# Reading a nanobody's interface with RsmD

The starting design is a 116-residue nanobody, modelled against a loop-rich face of RsmD, a 16S rRNA (guanine(966)-N(2))-methyltransferase from Comamonadaceae.

Target sequence: MGRTTLPLHSLLAQHTPQAQPNARAKHNRAPQTAASHSLQPAGAVRIIGGQWKRRKLPIAAISSTACLRPTPDRVRETLFNWLGQNLTGWHCMDVCAGTGALGFEAASRGAASVLLFEKHPTLAAQLHANKTLLQASAIHIQTGDGLAAMQQLAQRQPHSINAIFLDPPFNANWYNQALQAAELLLHPQGFCYLEAPHEWAQDELAAAGWQRLRHLKAGAVHAHLLQPLPEPAP

Starting nanobody: QVQLVESGGGLVRTGGSLRLSCAASGSISSNDIVKWYRQAPGLQREWIATIYSGDRASYASSVEGRFTGSRENEETVYLYLNNLEPEDTAVYYCEVFKFETLESYWGQGTQVTVSS

Predicted complex (target, then binder):
């Protein structure tokens, strides 16, 4: 804790004197200015709490699909109230990162590391840009299929993770595989957030090895906070 | 490339205590995950503790309340074994998992033997 950031003057080592005067603002080349704006973000997601509270993160413009529905601000706020305001020391995974709203929120609240998976290259590029924008050293981005990556990690890295965020596009058969892998990756006191189009009842979840700690319905979305059930005695 | 060396094992009577250490050939970042495992003869390797950055750790139920892990500095991690029982007899291993590269590094293990 008490680990203070380095003095800001080290960031100014970009050598402003060598950057030459604004005369290079021969930027008066209007075509280059117009071309530089061709990748304008389609919107933004706001960080709710932590060190980047109220910061807005650009999101990429891509075709609307069900897999890109952002978690509503109210649901995201509720999740982090359930987890707590300060995630110092936590290792987290955002398995279908999308805009990164969940993963960046966790990092903002002090998570030691957050691993984000995103298979869409444009979205992954925006995640990298947002990591740079925030100087978010705790954020680690892997382009690829988050479920497949989680399954591979579960084989090698059991009991490693404090929190896993499962916010997939609403298609049916992903959930059971994800819950199986997440149970292996979490330590016994870890948490899994599950966002789904229907409520998962406690007996369904118990059959899959999970205890439901919290549930919220918000519009068409069901948000669940889950914890691994203890292993049964032999 | 990180090399890890465990030490501190030995022979101890039931109820005794030991301190295991895991020394790294470089820095263990606050973002790295450190885990302890053990392997008793003829059994599969068992996870026993995960030591997070900061003061936080998680334990298997078999050792919770008796074992305590700590990260004393960027080069050394400890596991304090208290109230040892004969079933704690095993080779103990540390692992460092680096999130940035998704790679694991293991030590060679240190033997703990608990006598009746």

Numbering runs sequentially along each chain and follows no antibody scheme. Every structure and binding change here is a computer's prediction, not an observation.

The nanobody's CDR1, CDR2 and framework W47 lie against the target's H91, the Q157–N162 loop and the H187–Q189 loop. Its CDR3 reaches the target's Q157, the strand residues L115, H140 and Q142, and the helix residues L153 and R156. Each variant is compared with the parent sequence, the best design up to that point. All edits are in the nanobody.

## Y52->F + S53->G

Q: For binding to the target, is the Y52->F + S53->G variant an upgrade or a downgrade?

A: A predicted downgrade. In CDR2, Y52 packs against the target's H91, N162 and H187 and hydrogen-bonds to H187. Phenylalanine keeps the packing but, lacking a hydroxyl, loses the bond. Position 53 only grazes the target's G89 as either serine or glycine. The nanobody's K35 also loses its hydrogen bond to the target's S160. The missing bonds may matter in this setting, though added flexibility from glycine could contribute. Neither edit is kept.

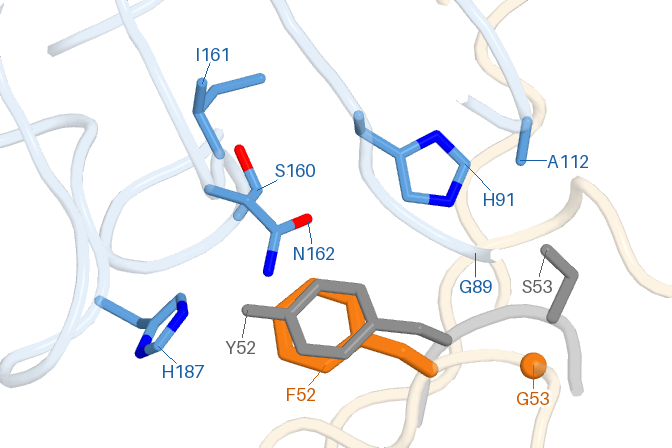
Y52->F + S53->G near the target's G89, H91, N162 and H187, with old side chains gray, new ones orange and target residues blue. These views use one predicted model apiece and draw its polar contacts as dashes; the text goes by what most predictions agree on, which may be fewer bonds.

## E95->D

Q: Would E95->D strengthen how the binder grips the target?

A: No, the predicted grip is far weaker. E95 in CDR3 hydrogen-bonds to the target's Q157, and with aspartate the model finds no reliable placement for the nanobody. Aspartate has the same charge but is one carbon shorter, which suggests that reach matters here. E95 stays.

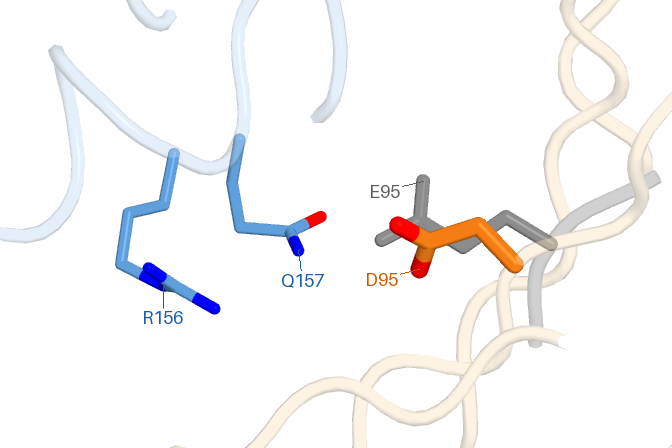
E95->D beside the target's R156 and Q157.

## Y52->T

Q: Determine whether binding rises after Y52->T.

A: No, predicted binding falls sharply. Threonine still touches the target's H91 and H187, but gives up tyrosine's packing on N162 and its hydrogen bond to H187. With the rest of CDR2 as it stands, the shorter side chain apparently cannot replace those contacts. The parent sequence is unchanged.

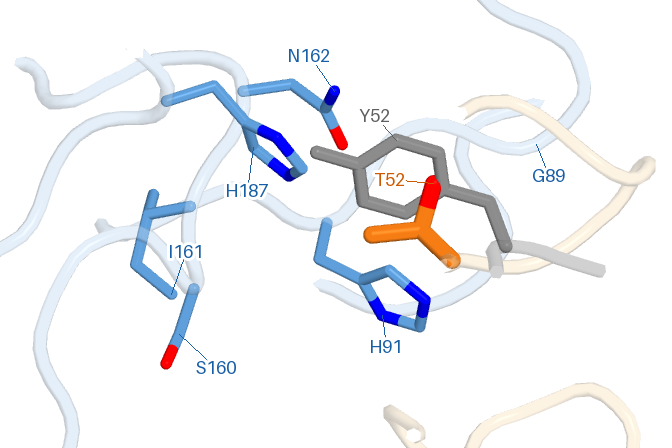
Y52->T among the target's H91, S160, N162 and H187.

## L102->I + S104->L

Q: Is L102->I + S104->L an upgrade or a downgrade for binding?

A: A large downgrade in the model. In the parent's CDR3, L102 rests on the target's L115 and Q142 and makes a backbone hydrogen bond to R156, while S104 hydrogen-bonds to Q157. The variant has no dependable pose. Isoleucine branches nearer the backbone and may fit poorly, or leucine at 104 may crowd the polar Q157. Both edits are dropped.

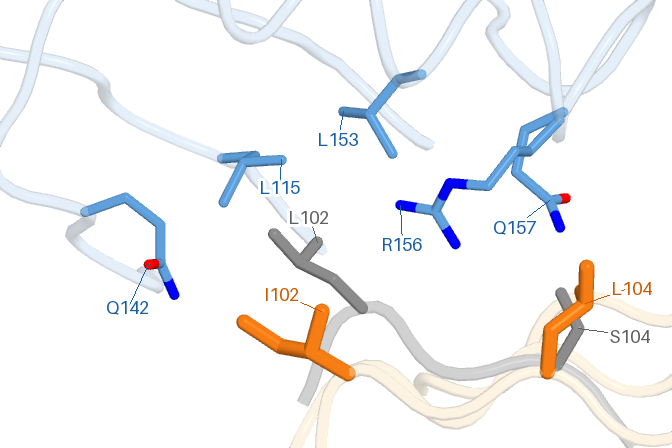
L102->I + S104->L laid onto the parent's pose, near the target's L115, Q142, R156 and Q157.

## K35->A + S53->Q

Q: Would K35->A + S53->Q tighten the binder's hold?

A: No, the computed hold is much weaker. K35 in CDR1 hydrogen-bonds to the target's Q157, S160 and the backbone of P158, whereas S53 merely brushes G89. How the variant sits is uncertain. Alanine cannot make lysine's side-chain bonds, so it is the likelier cause, although the glutamine is not tested alone. The parent sequence stands.

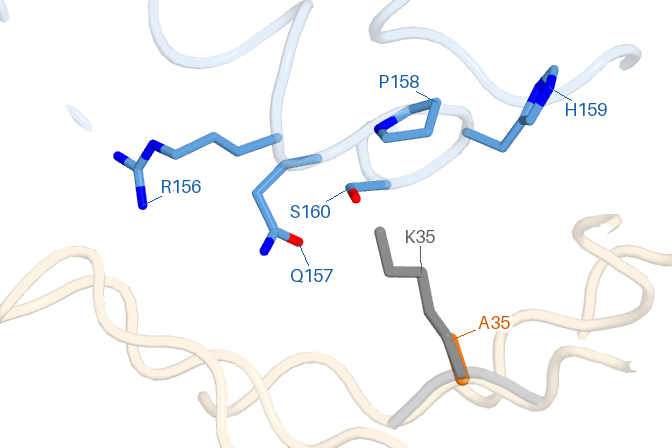
K35->A laid onto the parent's pose, beside the target's Q157, P158 and S160.

## E100->S + L102->T

Q: Determine whether binding rises after E100->S + L102->T.

A: No, it is predicted to fall steeply. In CDR3, E100 lies against the target's H140, and L102 against L115 and Q142. With both replaced, no convincing complex emerges. Smaller polar side chains plausibly cover this partly hydrophobic strand surface less well, but the two effects cannot be separated. Neither edit carries forward.

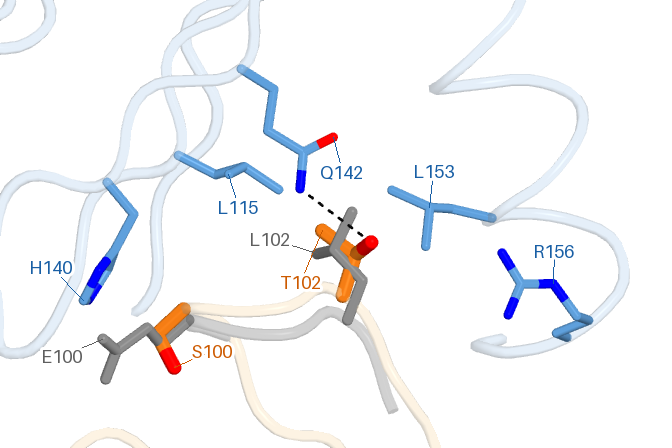
E100->S + L102->T near the target's L115, H140 and Q142.

## R56->I + E100->P

Q: For binding to the target, is R56->I + E100->P an upgrade or a downgrade?

A: A predicted upgrade. In CDR2, R56's hydrogen bond to the target's T88 backbone gives way to isoleucine packing on G89. In CDR3, proline keeps the contact with the target's H140.

Elsewhere, the nanobody's N31 gains a backbone hydrogen bond to the target's H91. Y52 trades its bond to H187 for packing on S160 and a bond to that residue's backbone, and F99 leaves the target's I161. Isoleucine may suit the exposed surface at glycine, and proline may stiffen CDR3, but neither can be credited alone. Both join the parent sequence.

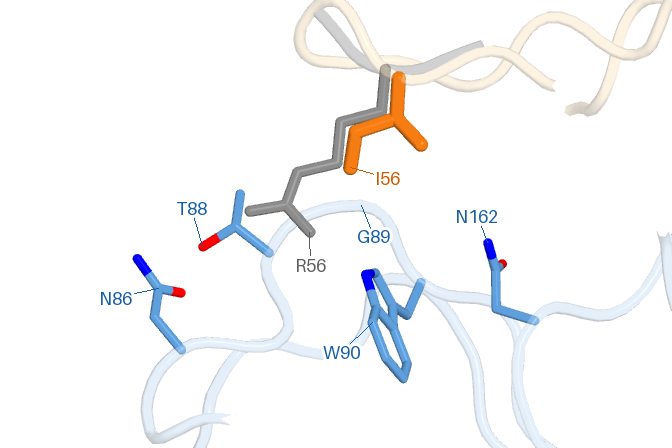
R56->I beside the target's T88, G89 and W90.

## V34->F

Q: Would V34->F strengthen the binder's grip?

A: Yes, the model predicts stronger binding. This CDR1 position has no lasting target contact before or after, while the nanobody's F99 moves from the target's L115 to I161. Residue 34 usually faces a nanobody's core, so a larger side chain might reposition the loops, but the contacts do not explain the gain. F34 is kept.

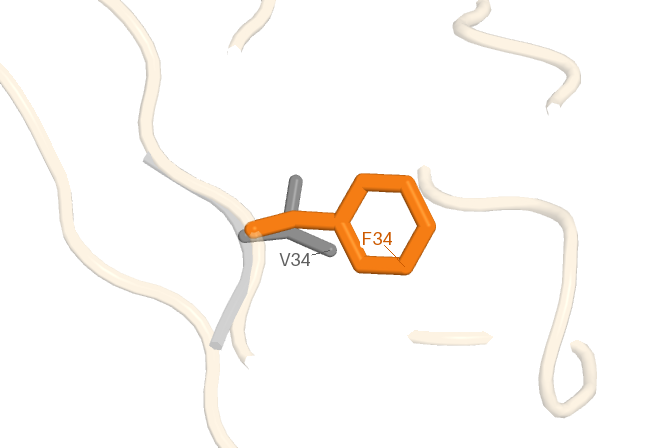
V34->F with the old binder laid onto the new pose and no target residue close enough to be drawn.

## S58->P + P100->T

Q: Determine whether binding rises after S58->P + P100->T.

A: No, computed binding drops a long way. S58 in CDR2 hydrogen-bonds to the target's H187 and Q189. Proline packs against H187 and P188 but makes neither bond. Threonine at 100 still touches the target's H140.

The pose shifts: the nanobody's N31 loses its bond to H91 and F97 leaves S160, although F99 regains L115. Losing serine's hydroxyl, loosening CDR3, or both could be responsible. The edits are discarded.

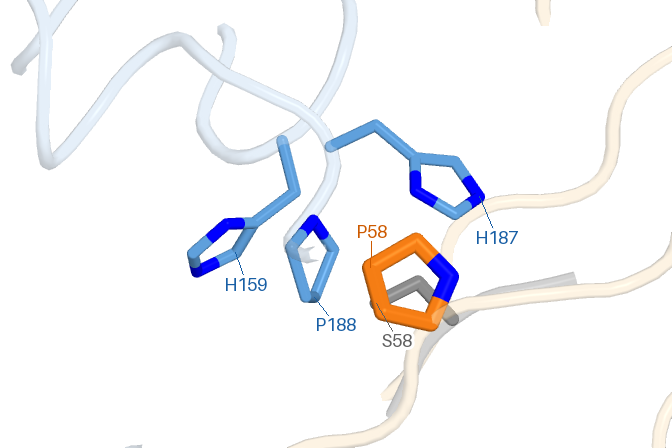
S58->P near the target's H159, H187 and P188, with the old binder laid onto the new pose.

## A57->K + S104->G

Q: Is the A57->K + S104->G variant an upgrade or a downgrade?

A: An upgrade, by prediction. Position 57 in CDR2 has no steady target contact with either residue. In this parent, S104 hydrogen-bonds to the target's Q157 and the backbone of T4, whereas glycine only skims Q157.

Meanwhile, the nanobody's K35 gains a bond to the Q157 backbone, and I56 registers a gain in packing on G89. Glycine may give Q157 room to settle, though the lysine's share is unknown. Both edits enter the parent sequence.

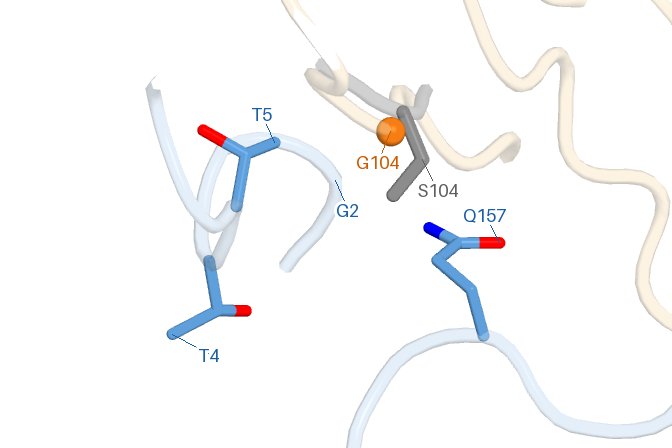
S104->G near the target's T4 and Q157.

## I33->F + Y105->H

Q: Would I33->F + Y105->H improve the binder's hold on the target?

A: No, it greatly weakens the modelled hold. I33 in CDR1 packs against the target's H91 and S160, while Y105 in CDR3 has no consistent target contact. The variant cannot be placed with confidence. A phenyl ring may be too bulky for isoleucine's space, though histidine could also disturb CDR3. Neither edit is retained.

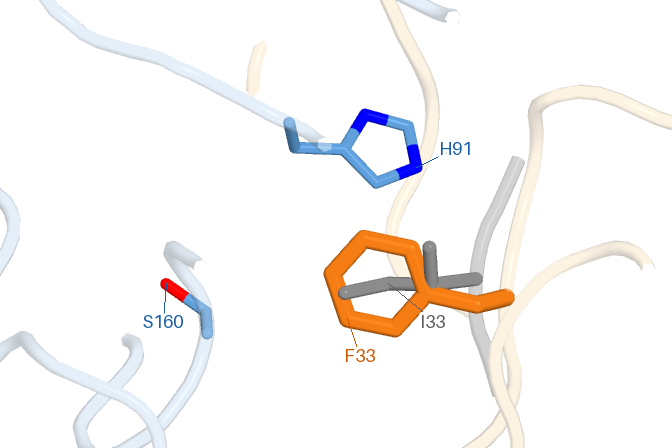
I33->F beside the target's H91 and S160.

## Y52->W + Y105->Q

Q: Determine whether binding rises after Y52->W + Y105->Q.

A: No, the prediction is a large fall. Here Y52 hydrogen-bonds to the target's S160 backbone and packs on S160, N162 and H187, while Y105 makes no steady contact. No trustworthy pose results. Tryptophan may overfill the site, but Y105 has now been replaced in another sharp loss, so an indirect role for it is also possible. The parent sequence stays.

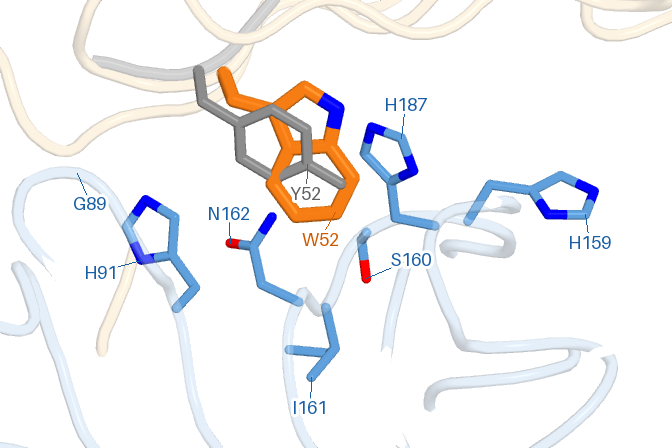
Y52->W among the target's H91, S160, N162 and H187.

## Y52->T + G54->E

Q: For binding to the target, is Y52->T + G54->E an upgrade or a downgrade?

A: The model calls it an upgrade. Threonine gives up tyrosine's contacts with the target's S160 and N162 and only brushes G89, H91 and H187. Position 54, also in CDR2, has no steady contact before or after.

The nanobody's T50 gains packing on H187, and S58 on P188, although S58 loses its bond to Q189. N31 also leaves the target's A112, and F99 leaves S113.

Y52->T alone was strongly unfavorable in the starting design, so its effect seems to depend on context. E54, the edits kept since then, or both may let CDR2 settle differently. Both edits are carried forward.

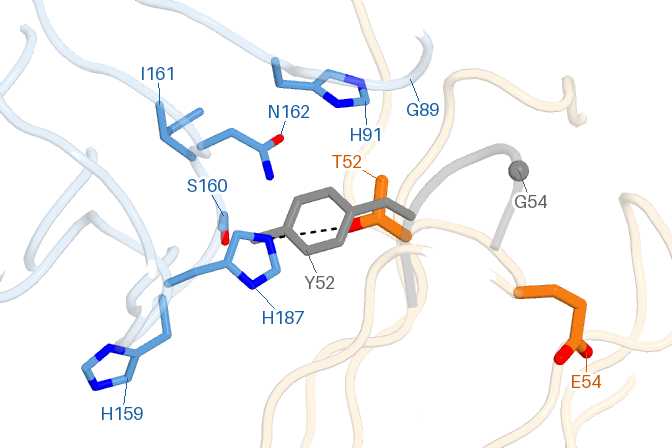
Y52->T + G54->E near the target's G89, H91, S160 and H187.

## K35->M + Y59->F

Q: Would K35->M + Y59->F strengthen how the binder grips the target?

A: No, the expected grip is far weaker. K35 still bonds to the target's Q157, P158 and S160, while Y59 in CDR2 only grazes P188. The variant's placement is unreliable. Methionine has roughly lysine's length without its charged amine, so lost hydrogen bonding is the likelier explanation, though Y59->F may contribute. Both edits are set aside.

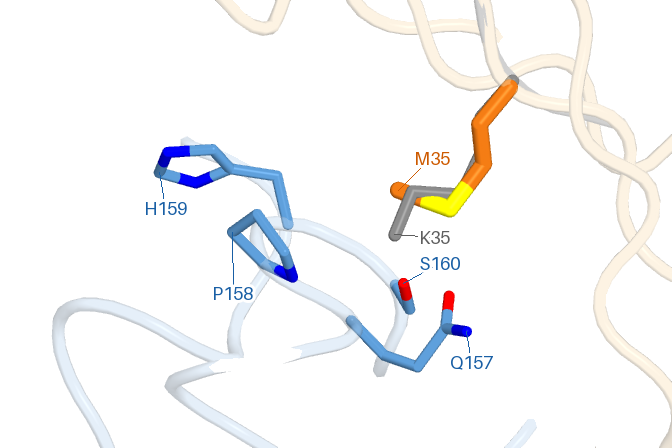
K35->M laid onto the parent's pose, beside the target's Q157, P158 and S160.

## K35->R + F97->Y

Q: Determine whether binding rises after K35->R + F97->Y.

A: No, modelled binding falls heavily. K35 bonds to the target's Q157–S160 stretch, and F97 in CDR3 packs on L153, Q157 and S160. The model cannot settle on a pose for the variant. Arginine keeps the charge but has a broader tip, and tyrosine adds a hydroxyl at a packed site, so either may be a poor fit. The parent sequence is unchanged.

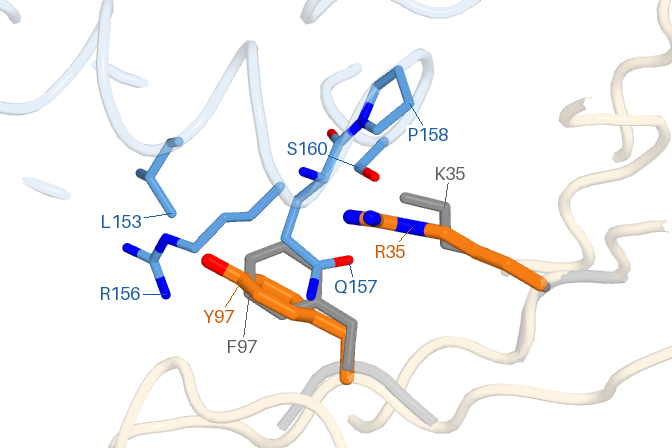
K35->R + F97->Y laid onto the parent's pose, near the target's L153, Q157, P158 and S160.

## The resulting design

The best design overall carries V34->F + Y52->T + G54->E + R56->I + A57->K + E100->P + S104->G. It is predicted to bind far better than the start, with a confidently modelled interface.

Final nanobody: QVQLVESGGGLVRTGGSLRLSCAASGSISSNDIFKWYRQAPGLQREWIATITSEDIKSYASSVEGRFTGSRENEETVYLYLNNLEPEDTAVYYCEVFKFPTLEGYWGQGTQVTVSS

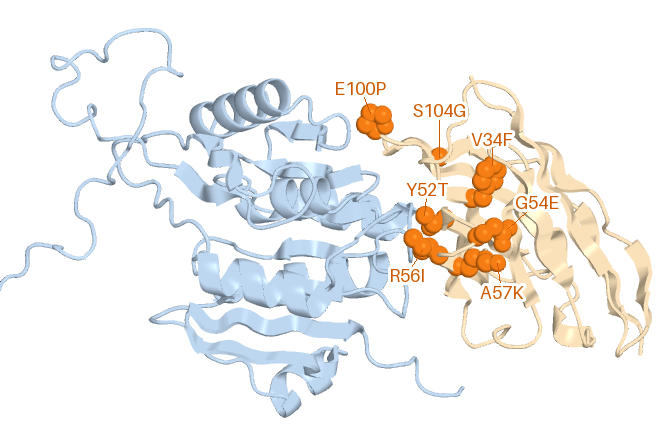
The whole final complex, with the target pale blue, the binder pale orange and side chains that differ from the start as orange spheres.

## What this target wants from a binder

At the target's Q157–S160 loop, the predictions favor precisely placed polar groups: lysine at binder position 35 and glutamate at 95, with T50 bonding to the H159 backbone. Near the target's H187 and P188, they favor S58's small hydroxyl alongside packing from W47 and T50.

Around these bonds, the favored side chains are nonpolar. The binder's I33 covers the target's H91 and S160, I56 meets G89, F97 and L102 cover L153, F99 and L102 cover L115, and P100 rests on H140. Phenylalanine at 34 appears to help indirectly. Glycine at 104 is favored together with K57, and threonine at 52 only with E54 in the later background.

The predictions argue against shortening E95 or replacing K35. Variants with aromatic bulk at 33, tryptophan at 52, proline at 58, tyrosine at 97, a β-branched residue at 102 or a replacement for Y105 also fare poorly. Like the K35 variants, each carries a second edit, so these are cautions about combinations.